The target is a VOC domain-containing protein: MNPVIHFEMPYEDRERMAAFYRSAFGWQTQMLGPEMGNYVLATTTETETGDRGPTQPGAINGGFYGKHPDWPAQHPSVVIGVDDIRAAMEKVSASGGQVLGEPMEIPGVGHYVSFMDPEGNRVSMLQPLPRG

The starting binder was a nanobody, numbered sequentially along its chain: QVQLQESGGGLVQAGGSLRLSCAASGSKYVPYRSGWYRQAPGKQRELLASINVLDKTKYADSVKDRFTISRDNAKNTVYLQINSLKPEDTAVYYCNSIYDPSTFLSEEYWGQGTQVTVSS

Predicted starting complex, target first:
Amino acid sequence: MNPVIHFEMPYEDRERMAAFYRSAFGWQTQMLGPEMGNYVLATTTETETGDRGPTQPGAINGGFYGKHPDWPAQHPSVVIGVDDIRAAMEKVSASGGQVLGEPMEIPGVGHYVSFMDPEGNRVSMLQPLPRG
Amino acid sequence: QVQLQESGGGLVQAGGSLRLSCAASGSKYVPYRSGWYRQAPGKQRELLASINVLDKTKYADSVKDRFTISRDNAKNTVYLQINSLKPEDTAVYYCNSIYDPSTFLSEEYWGQGTQVTVSS
């Protein structure tokens, strides 16, 4: 069983989005630069030092990514943690999904790829780096 | 890495047709969005047609009645059917694919281009 470990939501104005979630829900954000696609890391729950993740059971942290005005289907989505991203990609394809390209290595995080489920939702998978 | 290879260009008489192909190698998986562009000498590259993973298509007004984009996921190939060709359609035609727009950097790839020349 593979859990949801992250979420992603699109923005048009990342400062406006960050301010909204901070004001309404107390989220913290870290704005990444252009070299990281202007991604925003969103902290929704306290995390322990290191790679131990959220301290509250069932809580997840997320990120905000920039919308492209000409691309459809940019909605909030989840990221599913997987043990072996290549095996997961094959299972997604065999189960009626459409994997979107090859996995990307995210430095310090793991291997990431998106897919379309059979309902046309865009969802992502992450194989986290091994814990030390 | 994904590599895109265009084919199907060439010399054709005005009024003729060509079918351009864009074959992807280096992955058996599909792109989120693919498009066909062209660039004539001394002009900017222009988007002609696009198709996304949900089979939604868009066309530039200048070509919407003559050009048709399609794809064949089994062959990992995107096509552009170009009909009723005119001398002003003479250009290098490029394909472009974007695999995942939601990550830190878009996975965007371009082919090397294929020449289409339309004679009077």

All structures and outcomes described here are computed predictions, plausible but untested by experiment.

## Variant 1: G26N, V53L, L54I

The edits G26N in CDR1 and V53L and L54I in CDR2 gave a large predicted loss against the starting design. Binder V53 had rested on target Q98, L100 and M116, binder L54 had shared M116, and binder G26 had only grazed target E102. The variant could not be placed reliably on the target, so there were no new contacts to explain the loss. The starting design remained the running best.

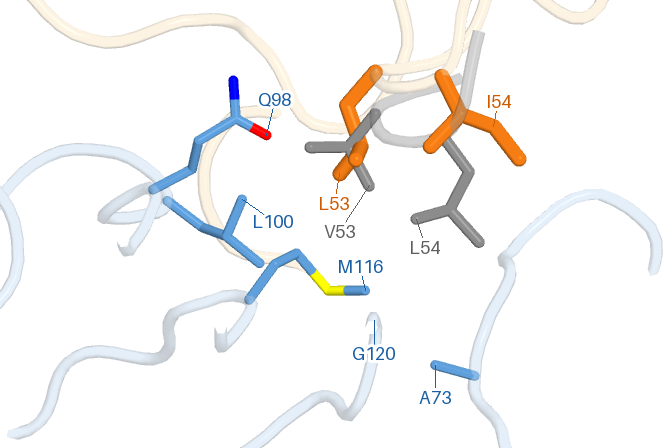
V53L and L54I are shown near target Q98, L100 and M116, with old side chains gray, new ones orange and target residues blue. Each close-up shows one of several predicted models, with close polar atoms joined by dashes; the description keeps to bonds found in a majority of the models.

## Variant 2: Y29W, Y32Q

With Y29W and Y32Q in CDR1, the binder was predicted to bind far more tightly. Like the tyrosine, W29 lay against target M89, V99, G101 and E102, but its hydrogen bond went to target E102 instead of E90. Binder Y32 had touched target W71, L100 and R122 and bonded to the backbone of P72, whereas Q32 simply leaned on W71 and P72. Elsewhere, binder R33 gained a salt bridge to target D70, and some CDR3 contacts disappeared.

The broader indole may cover its largely nonpolar patch better, and a smaller residue at position 32 may ease the fit beside target W71, although neither edit was isolated. Both were carried forward.

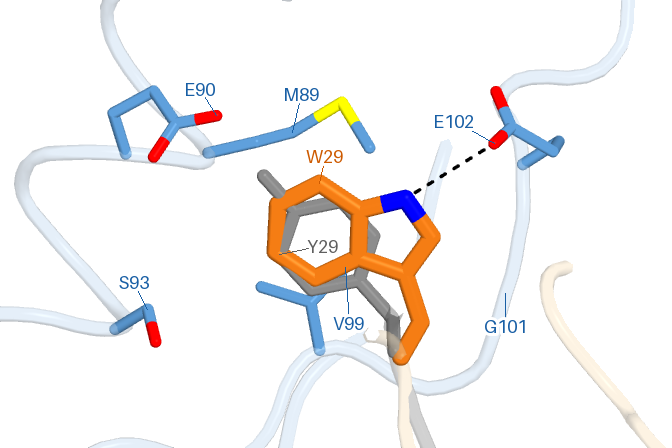
Y29W is shown with target M89, E90, V99, G101 and E102.

## Variant 3: I98E, D100S, L105Y

The predicted effect of I98E, D100S and L105Y, all in CDR3, was positive. Binder I98 had no stable contact in the running best, but E98 took over the hydrogen bond to target W71 that binder D100 had made. S100 kept the backbone bonds to target L100 and R122 and added a further hydrogen bond to R122. Y105 lay on target M104, as the leucine had.

Glutamate can accept a bond from an indole NH, and serine offers a hydroxyl with little bulk. This arrangement may have outweighed the loss of the salt bridge from binder R33 to target D70. All three edits entered the running best.

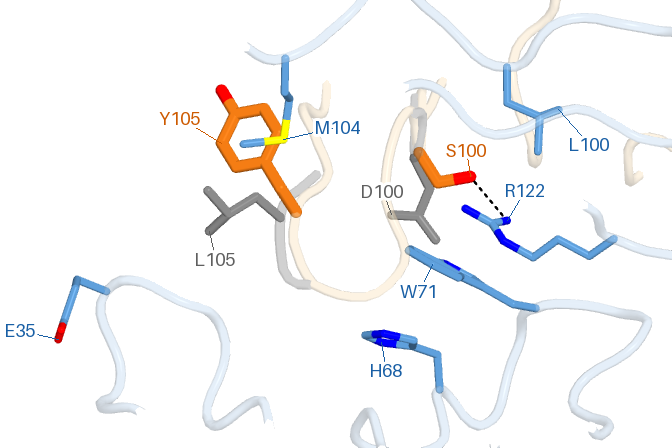
D100S and L105Y are shown with target W71, L100, M104 and R122.

## Variant 4: S27T, P101V, S102T

Combining S27T in CDR1 with P101V and S102T in CDR3 made the design inferior by the score. T27 lost the serine's faint contact with target E102. V101 preserved the proline's main-chain pairing with target S114 but gave up another bond to that residue, along with packing against target M104. T102 picked up M104 instead. Proline's rigid ring may help hold the loop in shape, though the edits were not tested separately. None was kept.

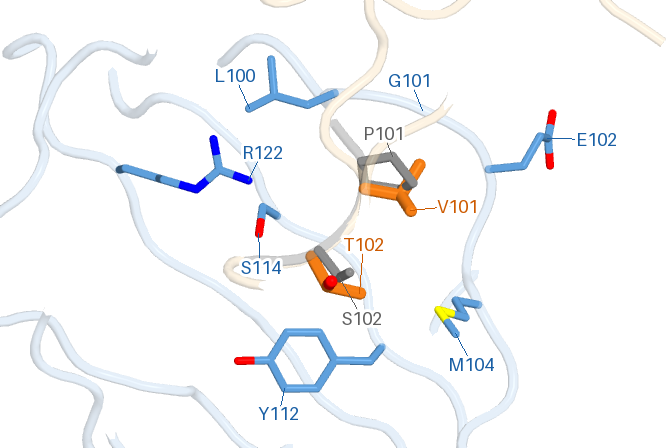
P101V and S102T are shown with target G101, M104, Y112 and S114.

## Variant 5: W29Y, L54N

The reversion W29Y, paired with L54N in CDR2, came out far behind in the prediction. Y29 covered the same target residues as the tryptophan but bonded to target R86 in place of E102, and binder K28 lost its salt bridge to target E90. N54 gained a bond to the backbone of target G120 while leaving target M116. Both edits reduced nonpolar surface, which the new polar bonds apparently could not replace, and both were dropped.

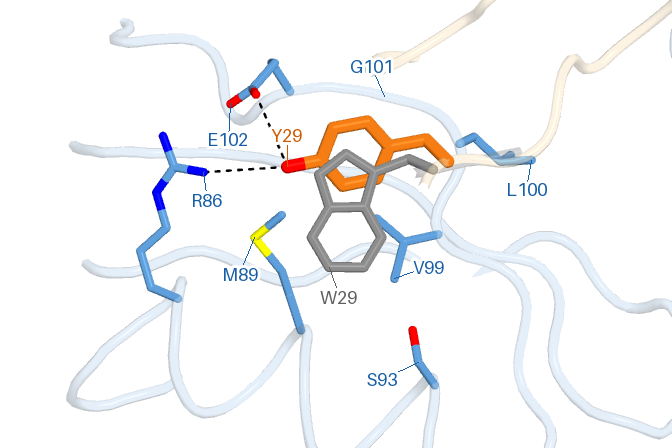
W29Y is shown with target R86, M89, V99 and E102.

## Variant 6: Q32Y, E98I, S100R

Restoring two starting residues through Q32Y and E98I, together with S100R, brought a large predicted loss. Y32 regained its broad contacts, including target L100 and R122, while I98 could touch target W71 but not hydrogen-bond to it. R100 reached toward target E102, P103 and M104, abandoning the serine's contacts with target W71 and R122. A long cation is plausibly a poor substitute for a small residue that bonds to an arginine, but its share of the loss is unknown. The running best stood.

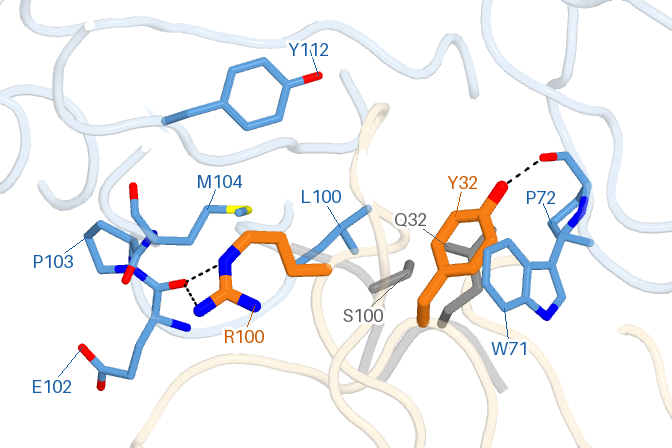
Q32Y and S100R are shown with target W71, P72, E102, P103 and M104.

## Variant 7: Q32R, S102M, T103W

A variant carrying Q32R in CDR1 and S102M and T103W in CDR3 was far inferior by the score and was set aside. Binder Q32 had sat against target W71 and P72, binder S102 against target Y112, and binder T103 against target Y65. Each replacement was larger, so crowding is possible, but no dependable model of the complex emerged to show it.

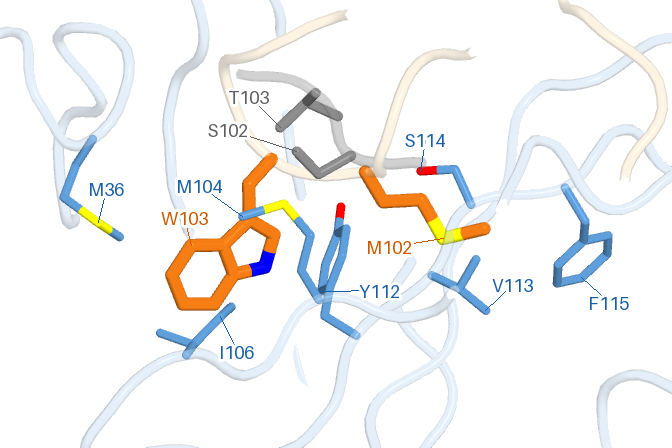
S102M and T103W are laid onto the earlier design's pose near target M36, M104, I106 and Y112.

## Variant 8: Q32V

The single CDR1 edit Q32V yielded a predicted gain. Glutamine had touched target W71 and P72, whereas valine lay on target W71 and L100. Binder N52 and V53 now met target P72, and binder E98 added packing against target W71. A compact hydrophobic side chain seems to suit the space between a tryptophan and a leucine, perhaps also letting its neighbors settle closer. V32 was carried forward.

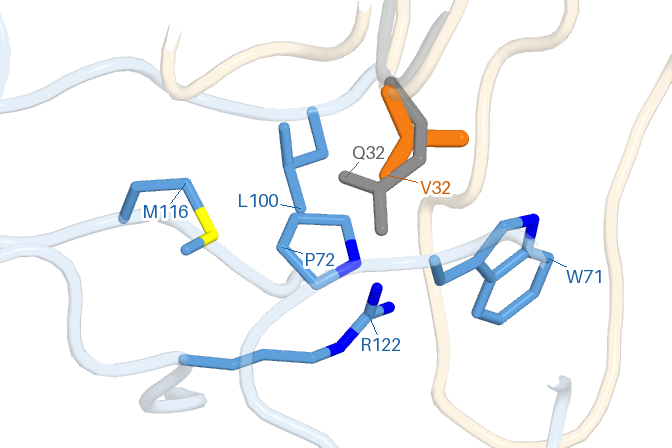
Q32V is shown with target W71, P72 and L100.

## Variant 9: V32W, S100Q

After V32W in CDR1 and S100Q in CDR3, the binder was predicted to bind much more weakly. W32 spread over target D70, W71 and P72 but left L100, and the packing just gained by binder N52, V53 and E98 vanished. Q100 bonded to target W71 but lost the serine's bonds to target R122. As in variant 6, the result suggests that these positions suit small residues. Neither edit was retained.

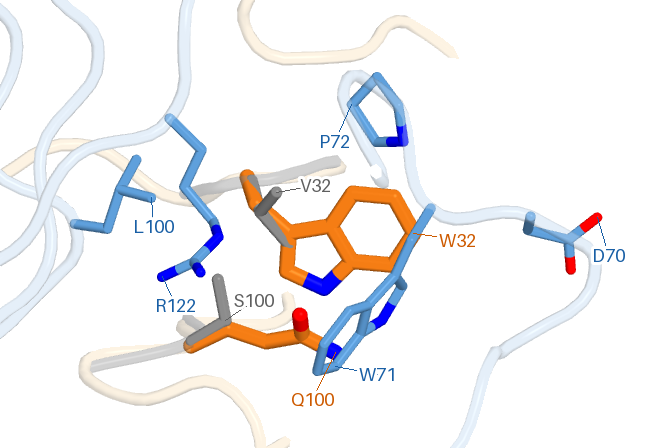
V32W and S100Q are shown with target D70, W71, P72, L100 and R122.

## Variant 10: S27R

For S27R in CDR1, the predicted effect was negative. The arginine formed a salt bridge with target E102, which serine had only brushed. However, binder V32 lost contact with target L100, and binder V53 lost its backbone bond to target Q98. A charge pair at the rim competes with water and may have been worth less than those contacts. Serine stayed.

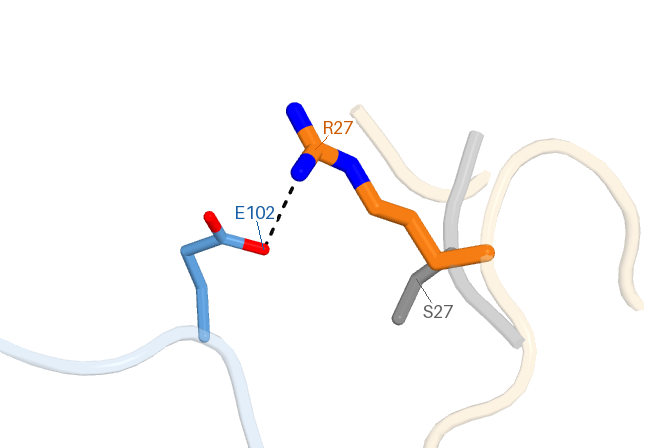
S27R is shown beside target E102.

## Variant 11: S106G

The CDR3 edit S106G left the prediction essentially unchanged. Serine had rested on target W71, which glycine scarcely reached, and binder V32 replaced binder V53 in touching target P72. The serine side chain therefore seemed to contribute little. With no clear gain, the running best kept S106.

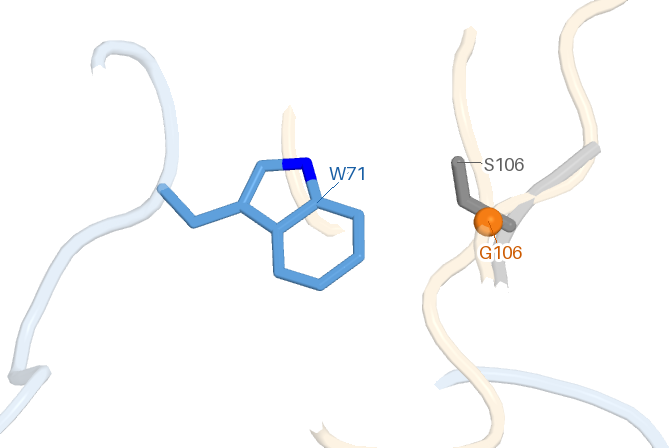
S106G is shown beside target W71.

## Variant 12: L54Q

On its own, L54Q in CDR2 came out behind in the prediction. Leucine had lain against target P72, M116 and G120. Glutamine still touched P72 and M116 and bonded to the G120 backbone, and binder K58 gained a salt bridge to target D70. Yet binder V53 and the framework residues R71 and N73 all lost their hydrogen bonds to target Q98. A polar amide on this nonpolar patch may have shifted how CDR2 sat, and the edit was not kept.

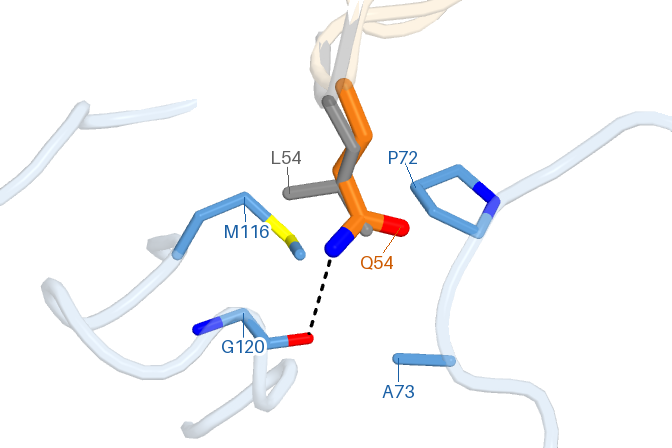
L54Q is shown with target P72, M116 and G120.

## Variant 13: V53F, S102N, F104S

Together, V53F in CDR2 and S102N and F104S in CDR3 produced a large predicted loss. Binder V53 had nestled among target P72, Q98, L100 and M116, binder S102 had touched target Y112, and binder F104 had covered target M36, Y39, M104 and I106. Phenylalanine might overfill the first site, and serine would leave the last one bare. These remain guesses, because the variant's position on the target was uncertain. All three edits were discarded.

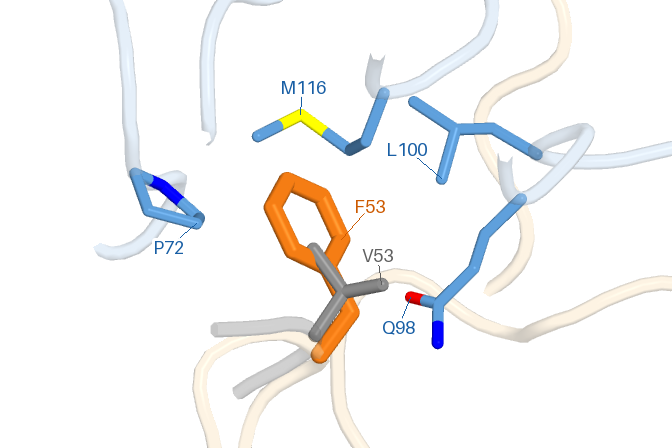
V53F is shown with target P72, Q98, L100 and M116.

## Variant 14: W29Y, L54N, T103I

When W29Y and L54N were joined by T103I in CDR3, the predicted effect was strongly negative. I103 exchanged the threonine's hydrogen bond to target E8 for wider packing that took in target Y39 and R122. Y29 kept the bond to target E102 this time, suggesting that losing it was not the main problem in variant 5. Again N54 left target M116 and binder K28 lost target E90, while binder V30 also lost its backbone pairing with target V99. The running best was unchanged.

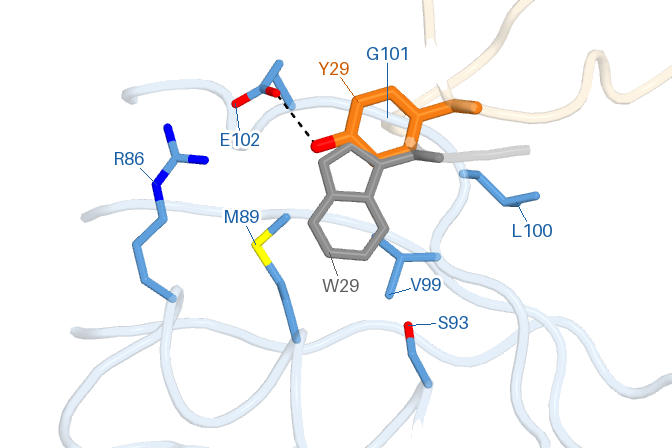
W29Y is shown with target M89, V99, L100, G101 and E102.

## Variant 15: L54I

With L54I alone, the nanobody was predicted to bind more weakly. Isoleucine touched target P72 but missed M116 and G120, which leucine had reached. In CDR1, binder K28 parted from target E90, and binder V30 from target Q98 and V99. Isoleucine is similarly hydrophobic but branches closer to the backbone, so shape appears to matter here as well as polarity. Leucine was retained.

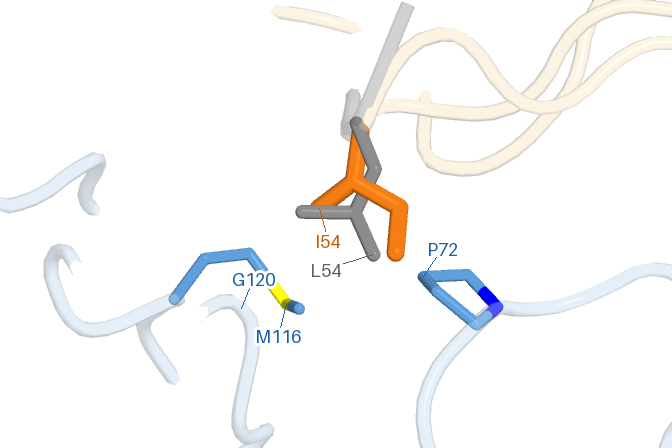
L54I is shown with target P72, M116 and G120.

## What the target favors

The best design overall was variant 8, which carried Y29W, Y32V, I98E, D100S and L105Y and was far superior to the start by the score.

Its sequence was: QVQLQESGGGLVQAGGSLRLSCAASGSKWVPVRSGWYRQAPGKQRELLASINVLDKTKYADSVKDRFTISRDNAKNTVYLQINSLKPEDTAVYYCNSEYSPSTFYSEEYWGQGTQVTVSS

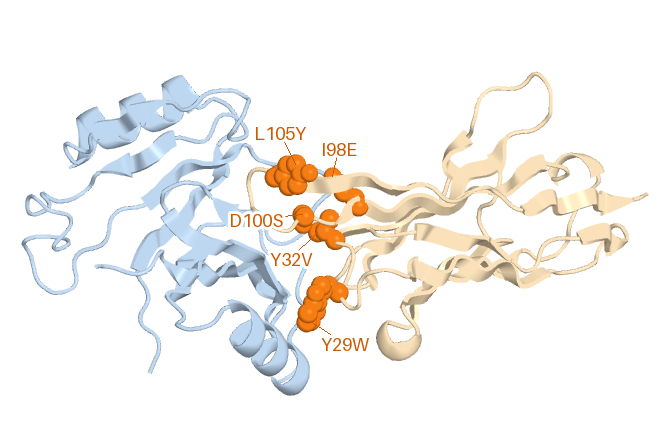
The final complex is shown with the target pale blue, the binder pale orange and the side chains that differ from the start as orange spheres.

The predictions favor closely fitted nonpolar side chains in CDR1 and CDR2. Single edits give the firmest support to valine at binder position 32, against target W71 and L100, and leucine at position 54, across target P72, M116 and G120. Combined edits point to tryptophan at binder position 29, over target M89 and V99, and a compact valine at position 53. Nearby, the favored design kept the salt bridge from binder K28 to target E90 and the hydrogen bonds to target Q98 and V99.

In CDR3, where the evidence comes mostly from combined edits, the predictions favor a hydrogen-bond acceptor at binder position 98 for target W71 and a small serine at position 100 for target R122. They also favor keeping the binder's rigid P101, small polar S102 and T103, and aromatic F104, while position 106 tolerates glycine.

The predictions argue against bulk at binder positions 32 and 100, against amides or isoleucine at position 54, and against a new salt bridge or hydrogen bond that costs the surrounding fit.